Shaping a nanobody against an AsnC/Lrp ligand-binding domain

Our target is a protein from an unclassified Chloroflexota bacterium, containing the ligand-binding domain of an AsnC/Lrp transcription regulator. Its site combines a helix, neighbouring strands and loops, with greasy side chains set among charged ones.

Here is the target: MGLRAYFLVTLGDHMEQHKSIDMVRQLEEMPEVDFVDPVIGRRDMVIMVVAPVTVQATANKIRAREGIKDLEVLRVVSMLEHHHPSKREPVRVLVPSSV

And here is the starting nanobody: EVQLLESGGGLVQAGDSLRLSCAASGRVLLLLEMGWFRQAPGKEREFVAAINLLRDSTYYADSVKGRFTISRDNAKNTVYLQMNSLKPEDTAIYYCAAARGSGGFLYNSASPYLYWGQGTQVTVSS

Backbone model:
């Protein structure tokens, strides 16, 4: 349980493919990161973050990585209590999961 | 803009080997999946092989399993298709394709691939 945010990330245009793949792996290993999705559009990827204290610390950590051109934080304002997290596989995070 | 350039095609005899290369250039970041499709004269384009670069997992059409191997160069934006024990039925234009996502598209659908090369001809004489 913690603060939730989507990070909208733009990478530097000249980032090498292998470095971008390594970045995704490293981001997925961070405990605060729920998922990393490459996207098509104005941004390059979306990161869902769940942080125990502040998402800003996680944002600063990611923003400092080589190759990050821009990172925008969208704080989640929950309209729902516990009902939607269970619909989205909410208990897998609290129990060792294969995700 | 992403550009894919295939090379290594040619005319060979049945039983021979060829290695195709696909070099990606331009804005290649987050190309997480790359693969090969082929199209023989008068036939629909069909899946040949794919590699998920995030997980290093590979997938093959049944018709090429055991004969073809897809691989990557860790330091380059390049994937390879090693084609061994070639048959006349392998004659086709071979296309490289790439995508930013992953998913179940790999072995039976071209739909998730956004970027395509111009193709390289492989001709296998009997």
């Amino acid at each position: 349980m913690g603060l939730r945010a989507y990070f909208l990330v733009t990478l530097g245009d000249h980032m090498e493919q292998h470095k971008s793949i390594d970045m995704v792996r490293q981001l997925e290993e961070m405990p605060e990161v729920d998922f990393v999705d490459p996207v098509i559009g104005r941004r390059d990827m979306v990161i869902m973050v769940v942080a125990p204290v502040t998402v800003q610390a996680t944002a600063n950590k990611i923003r400092a990585r080589e190759g990050i051109k821009d990172l925008e934080v969208l704080r989640v304002v929950s309209m729902l209590e516990h009902h939607h997290p269970s619909k989205r596989e909410p208990v897998r995070v609290l129990v060792p999961s294969s995700v | 803009e992403v550009q894919l350039l295939e090379s290594g095609g040619g005319l060979v005899q049945a039983g021979d080997s060829l290695r195709l290369s696909c070099a990606a250039s331009g804005r290649v970041l987050l190309l997480l999946e790359m693969g090969w499709f082929r199209q023989a004269p008068g036939k629909e384009r069909e899946f040949v092989a794919a590699i998920n670069l995030l997980r290093d997992s590979t997938y093959y059409a049944d018709s090429v399993k055991g004969r073809f191997t897809i691989s990557r160069d860790n330091a380059k934006n390049t994937v390879y298709l090693q084609m061994n024990s070639l048959k006349p039925e392998d004659t086709a234009i071979y296309y490289c394709a790439a995508a930013r996502g992953s998913g179940g598209f790999l072995y039976n659908s071209a739909s998730p691939y956004l970027y395509w090369g111009q193709g390289t001809q492989v001709t296998v004489s009997s």

Numbering runs sequentially along each chain, without an antibody scheme. Nothing here is measured in a lab: every structure is computed, and every outcome is a model's judgement of the interface.

At the start, the binder's CDR1 lays a run of hydrophobic residues, 28 to 32, across target L11, Q17, S20, I21 and P38. CDR2 meets the target helix at I21, V24 and R25, while CDR3 reaches target V39 and I40. Binder R27 and R100 both pair with target D44. Mutations always refer to the binder, and each step is compared with the baseline, the best design so far.

1. We begin with S102N and S111A, and predicted affinity is about the same. Neither CDR3 position holds a lasting contact with the target, before or after, which probably explains the indifference. The starting design remains the baseline.

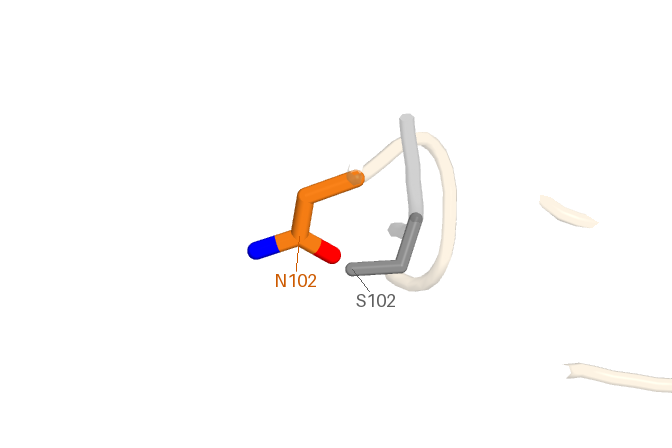
Binder S102N has no target residue near enough to draw; throughout the close-ups, old side chains are gray, new ones orange and target residues blue. Throughout, dashed lines are the polar contacts of just the one model drawn; the text follows the consensus of the predictions, so the two can differ.

2. With L29V, L30V, L31G and R100K, the binder is far less likely to bind, by the model, and cannot be placed reliably. The original leucines cover target L11, M15, Q17, S20 and P38, and R100 bridges to D44. Shortening them all plausibly strips away too much surface, though we cannot single out a culprit.

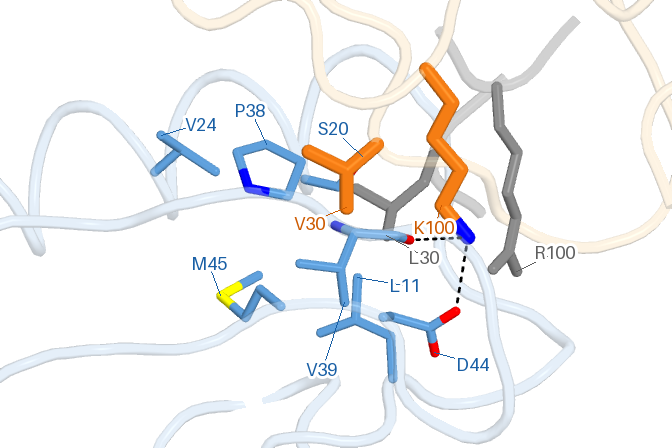
L30V and R100K, with target L11, S20, P38, V39 and D44.

3. Next come R27N and L54Y, and the modelled interaction gets much weaker. No dependable arrangement emerges. Asparagine lacks the charge that pairs binder R27 with target D13 and D44, while tyrosine puts a broad ring where leucine meets target V24. Either could be responsible.

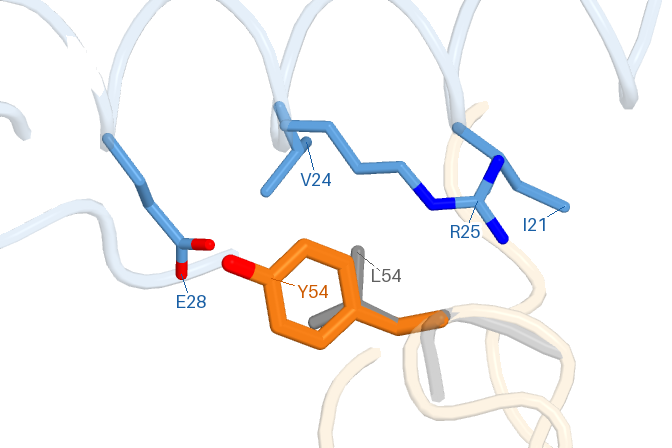
L54Y, laid onto the earlier design's pose, with target I21, V24, R25 and E28.

4. Together, R27Y, V28L, L29F and R100E are predicted to destabilize the complex severely. The model finds no convincing placement. Both arginines that pair with target D44 are gone, and one becomes an acid, so repulsion may compound the added bulk in CDR1.

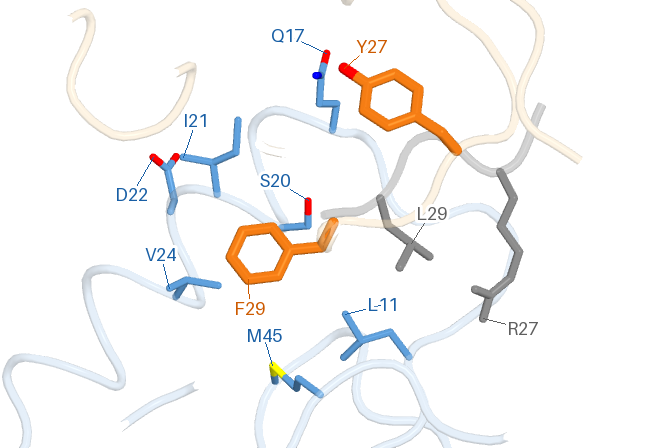
L29F and R27Y, laid onto the earlier design's pose, with target L11, Q17, S20 and I21.

5. For R27H with L29Y, predicted affinity is lower. Tyrosine keeps leucine's contacts with target L11, M15 and D44, though not D13. Histidine, shorter than arginine and mostly neutral, gives up the salt bridges and the hydrogen bond to the target's L11 backbone. Binder R100 also lets go of the target's V39 backbone, so the cost may lie in this polar network.

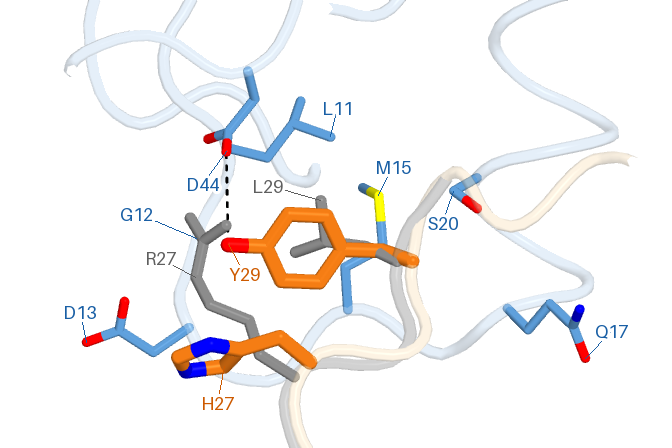
L29Y and R27H, with target L11, D13, M15 and D44.

6. L29I and L31P are expected to reduce affinity sharply, and the binder's position becomes uncertain. Binder L31 makes a backbone hydrogen bond to target Q17. Proline has no amide hydrogen and constrains a loop, making it a reasonable suspect, but isoleucine also reshapes the side chain lying against target L11 and M15.

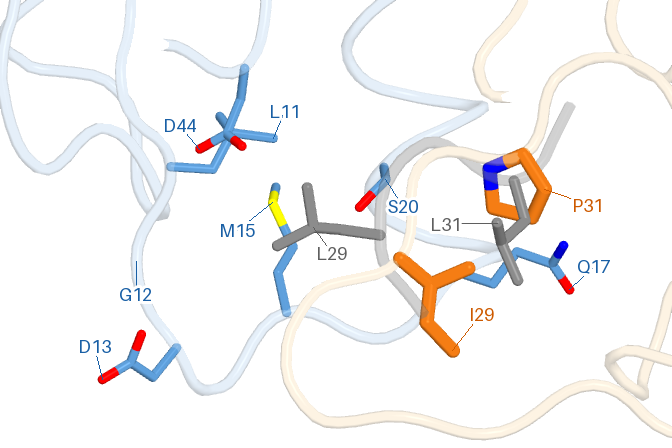
L29I and L31P, with target L11, D13, M15 and Q17.

7. Now take L30V and L54F: the modelled interaction is much weaker, with no trustworthy structure to inspect. In the baseline, binder L30 nestles among target L11, S20, P38 and D44. Valine may be too short to fill that space, although the larger ring beside target V24 could also matter.

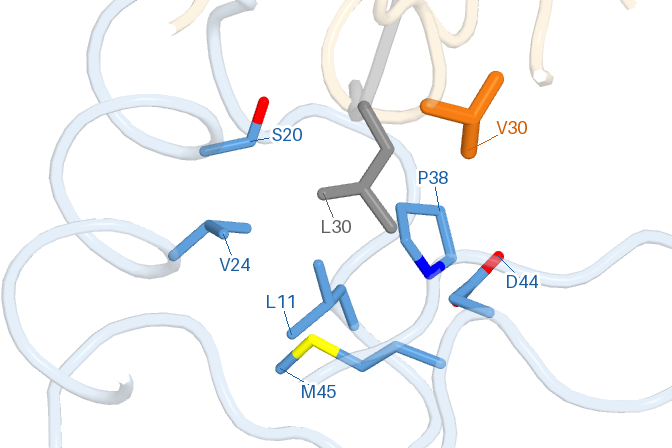
L30V, laid onto the earlier design's pose, with target L11, S20, P38 and D44.

8. L30F with R100K makes binding far less likely, by the model. Again the binder has no reliable placement. Phenylalanine may crowd the space leucine occupies, while lysine keeps the charge facing target D44 but offers fewer ways to hydrogen-bond.

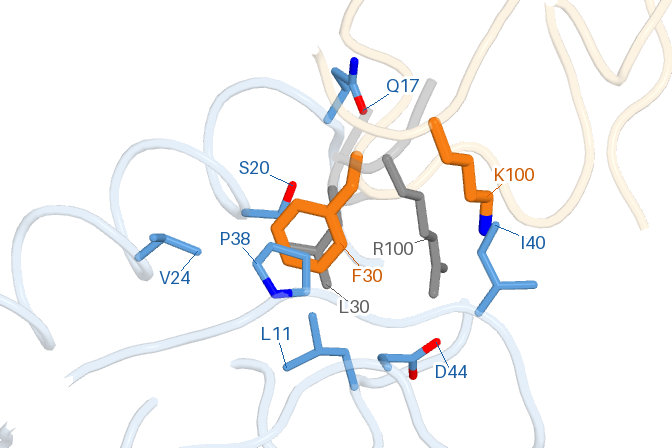
L30F and R100K, with target L11, S20, P38, I40 and D44.

9. The combination L31I, L53F, A99S and S102N is expected to enhance affinity. Binder I31 preserves the contacts with target Q17. F53 keeps its hold on target I21 and R25 and extends to Q17, while binder L54 now leans against R25. Positions 99 and 102 stay clear of the target. Fuller coverage of the helix is a plausible reason, though no mutation is isolated. All four enter the baseline.

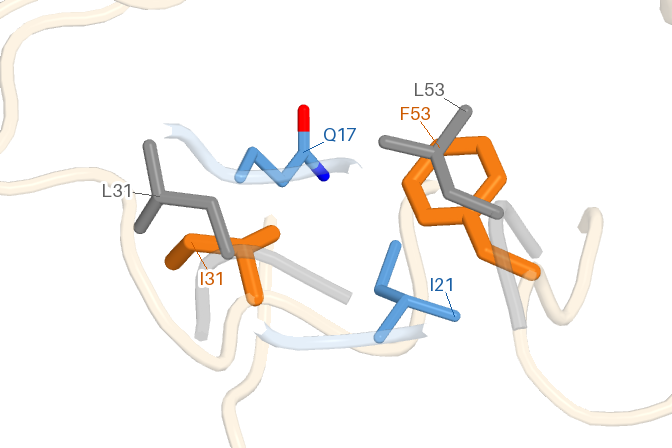
L53F and L31I, with target Q17 and I21.

10. With R27Y and L54Y, predicted affinity is far lower. Binder Y54 gains a hydrogen bond to target E28 but moves from V24 to I21. Y27 hydrogen-bonds to target D44, yet the salt bridges and the link to L11 vanish, and binder L29 slips off D13 and D44. New hydrogen bonds apparently do not repay those losses.

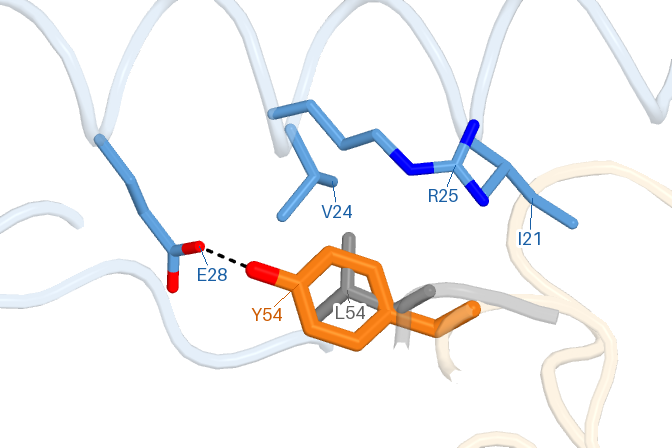
L54Y, with target I21, V24, R25 and E28.

11. I31N and L114W are predicted to destabilize the complex. Asparagine keeps the backbone hydrogen bond to target Q17 but no longer nestles against it, and tryptophan loses leucine's contact with target I40. The binder shifts, and its V28 leaves Q17 too. Lost packing at either site could account for this.

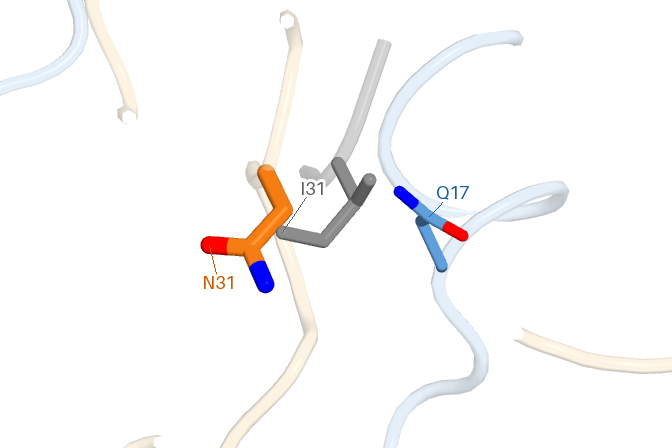
I31N, with target Q17.

12. After L30T, F53Y, F105S and L114F, the modelled interaction gets far weaker and the docking is unresolved. Threonine puts a short, polar side chain where binder L30 touches target L11, P38 and now M45. That looks unfavourable, but the residues facing target I21 and I40 change too, so the blame is uncertain.

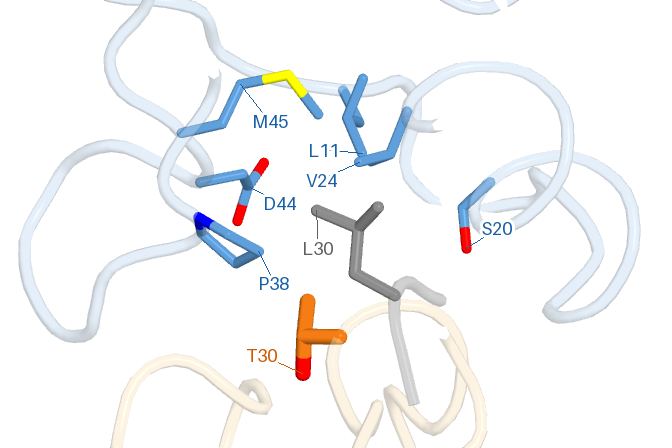
L30T, with target L11, S20, P38 and M45.

13. V28T alone leaves predicted affinity essentially unchanged. Threonine only grazes target Q17, where valine sits against it, and binder L29 loses touch with target D13. This position seems to tolerate a polar group of similar shape. The baseline keeps valine.

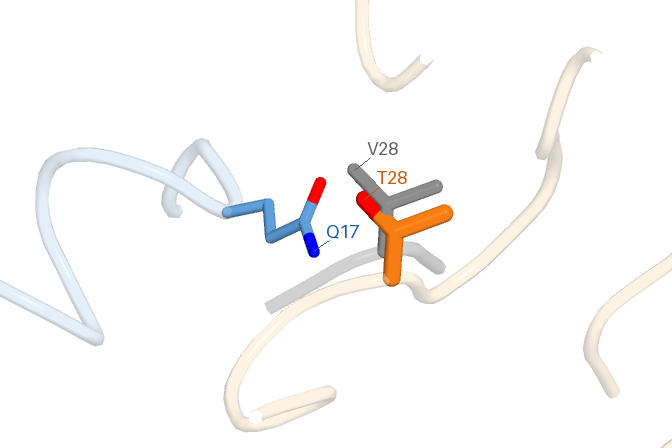
V28T, with target Q17.

14. R27Q, L30I, L54T and F105S leave the binder much less likely to bind, by the model, which cannot settle on an arrangement. Glutamine removes the charge facing target D13 and D44, and threonine shortens the reach toward V24. Even isoleucine may fit poorly at position 30, since it branches nearer the backbone than leucine.

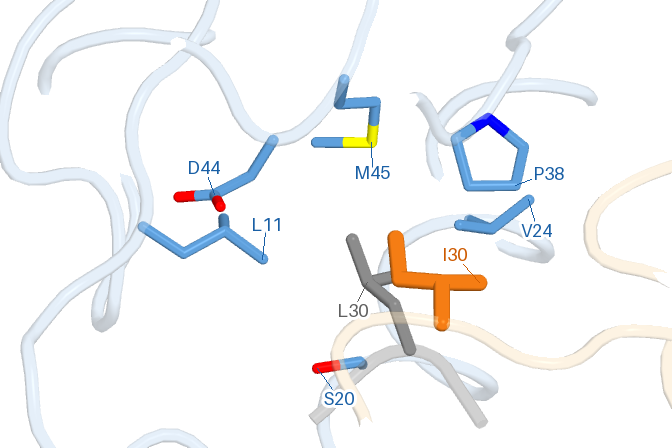
L30I, with target L11, S20, P38 and M45.

15. The single mutation L29R is expected to reduce affinity greatly. Arginine forms a salt bridge with target D44 and a backbone hydrogen bond to S20, but abandons D13 and M15. Meanwhile binder R27 loses its links to target L11 and D13, and binder V28 leaves Q17. The newcomer seems to disrupt the network around an acid that already has partners.

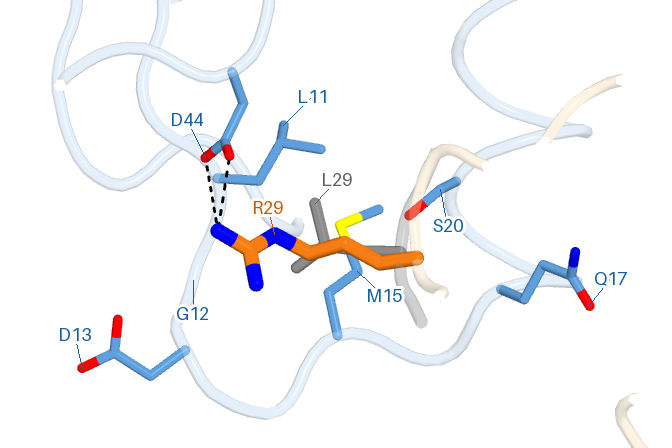
L29R, with target L11, D13, M15, S20 and D44.

16. With V28I and G103D, predicted affinity is higher. Isoleucine rests against target Q17 as valine does, and position 103 stays out of contact. Binder L29 and I31 actually lose some packing, against target M15 and Q17 respectively, so the contacts do not explain the gain. Both mutations join the baseline.

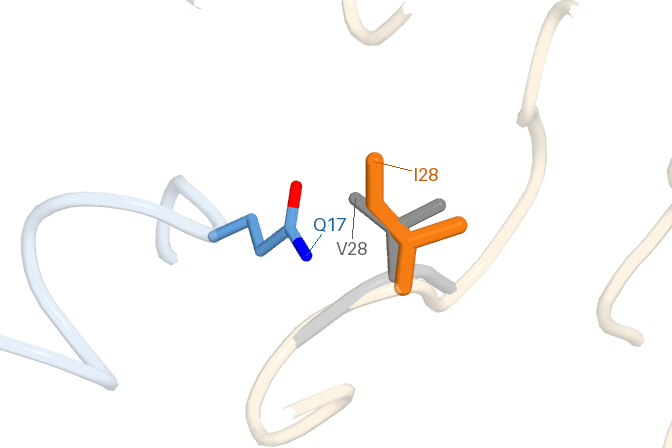
V28I, with target Q17.

17. E33R, on its own, is predicted to stabilize the complex. Neither side chain makes a persistent target contact. Nearby, binder L30 gains a backbone hydrogen bond to target Q17, and binder L29 regains M15 while releasing D44. The effect appears indirect, perhaps through loop shape or kinder electrostatics near the target's acids. We carry R33 forward.

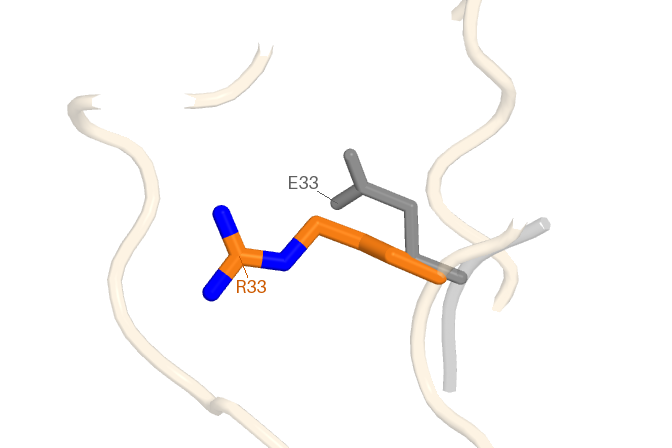
E33R, with no target residue near enough to draw.

18. Under L54F and D56E, the modelled interaction gets much weaker. Locally things look attractive: phenylalanine adds contact with target I21, and glutamate forms a salt bridge with target R25, which aspartate only brushes. But binder N102, which in this baseline hydrogen-bonds to target E28 and the V36 backbone, loses both links. The larger CDR2 side chains may be displacing CDR3.

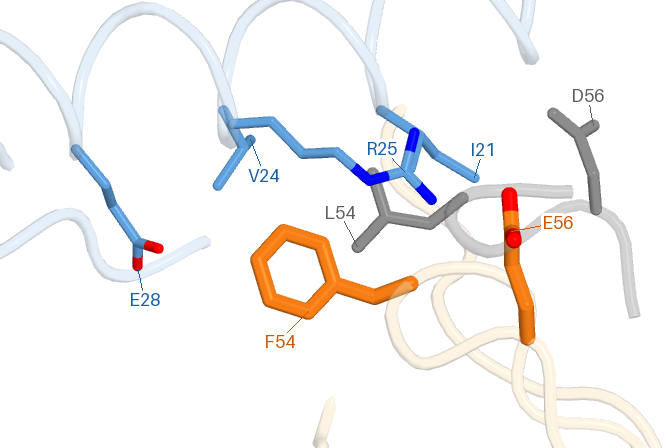
L54F and D56E, with target I21, V24, R25 and E28.

19. D56S and R100K make little difference to predicted affinity. Serine drops a marginal contact with target R25. Lysine stays against target P38 but loses V39, I40 and the D44 salt bridge, and binder R27 releases D13, while binder L29 picks up target E16. The contacts do not explain such tolerance. It hints that the leucine mutations matter more in steps 2 and 8, though that background differs. The baseline stands.

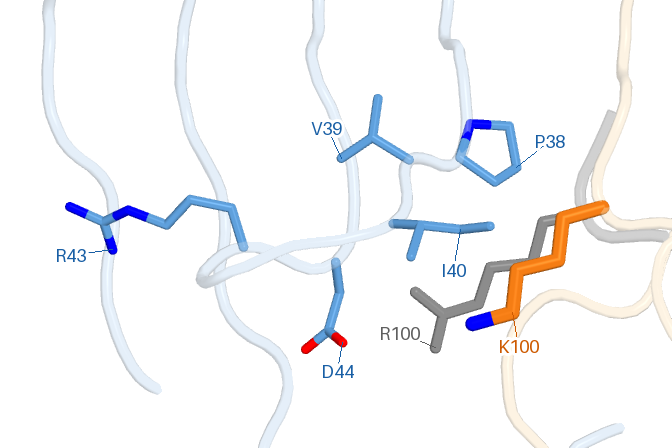
R100K, with target P38, V39, I40 and D44.

The best design overall comes from step 17 and carries V28I, L31I, E33R, L53F, A99S, S102N and G103D. The model is confident in its interface and rates it far more likely to bind than the start.

Here is its sequence: EVQLLESGGGLVQAGDSLRLSCAASGRILLILRMGWFRQAPGKEREFVAAINFLRDSTYYADSVKGRFTISRDNAKNTVYLQMNSLKPEDTAIYYCAASRGNDGFLYNSASPYLYWGQGTQVTVSS

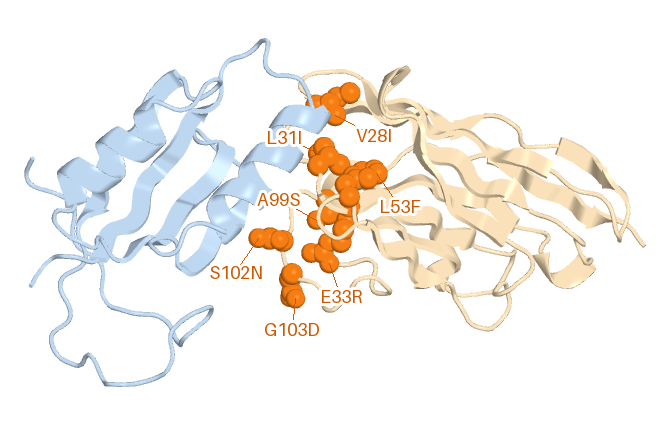
The whole final complex, with the target pale blue, the binder pale orange and side chains that differ from the start as orange spheres.

So what does this target want? The predictions favor a hydrophobic CDR1 flanked by positive charge. Binder L30 sits among target L11, S20, P38 and M45, and R27 pairs with target D13 and D44. Every variant replacing either fares worse, though always alongside other mutations. Position 29 appears to suit leucine, and arginine alone there is very costly in the model. The favored design has isoleucines at 28 and 31 by target Q17, L32 against I21 and P38, and arginine at 33, which seems to help indirectly.

Along the target helix, the predictions favor F53 over I21 and L54 against V24 and R25, with binder R55 pairing with target E28. In CDR3, N102 supplies hydrogen bonds, and L114 and Y115 cover target I40. R100 links target V39 and D44, although lysine is tolerated there in the final background, together with D56S.

What the predictions discourage is resizing the leucines at 30 and 54, removing the charge at 27, and adding a salt bridge or hydrogen bond at the expense of the contacts around it.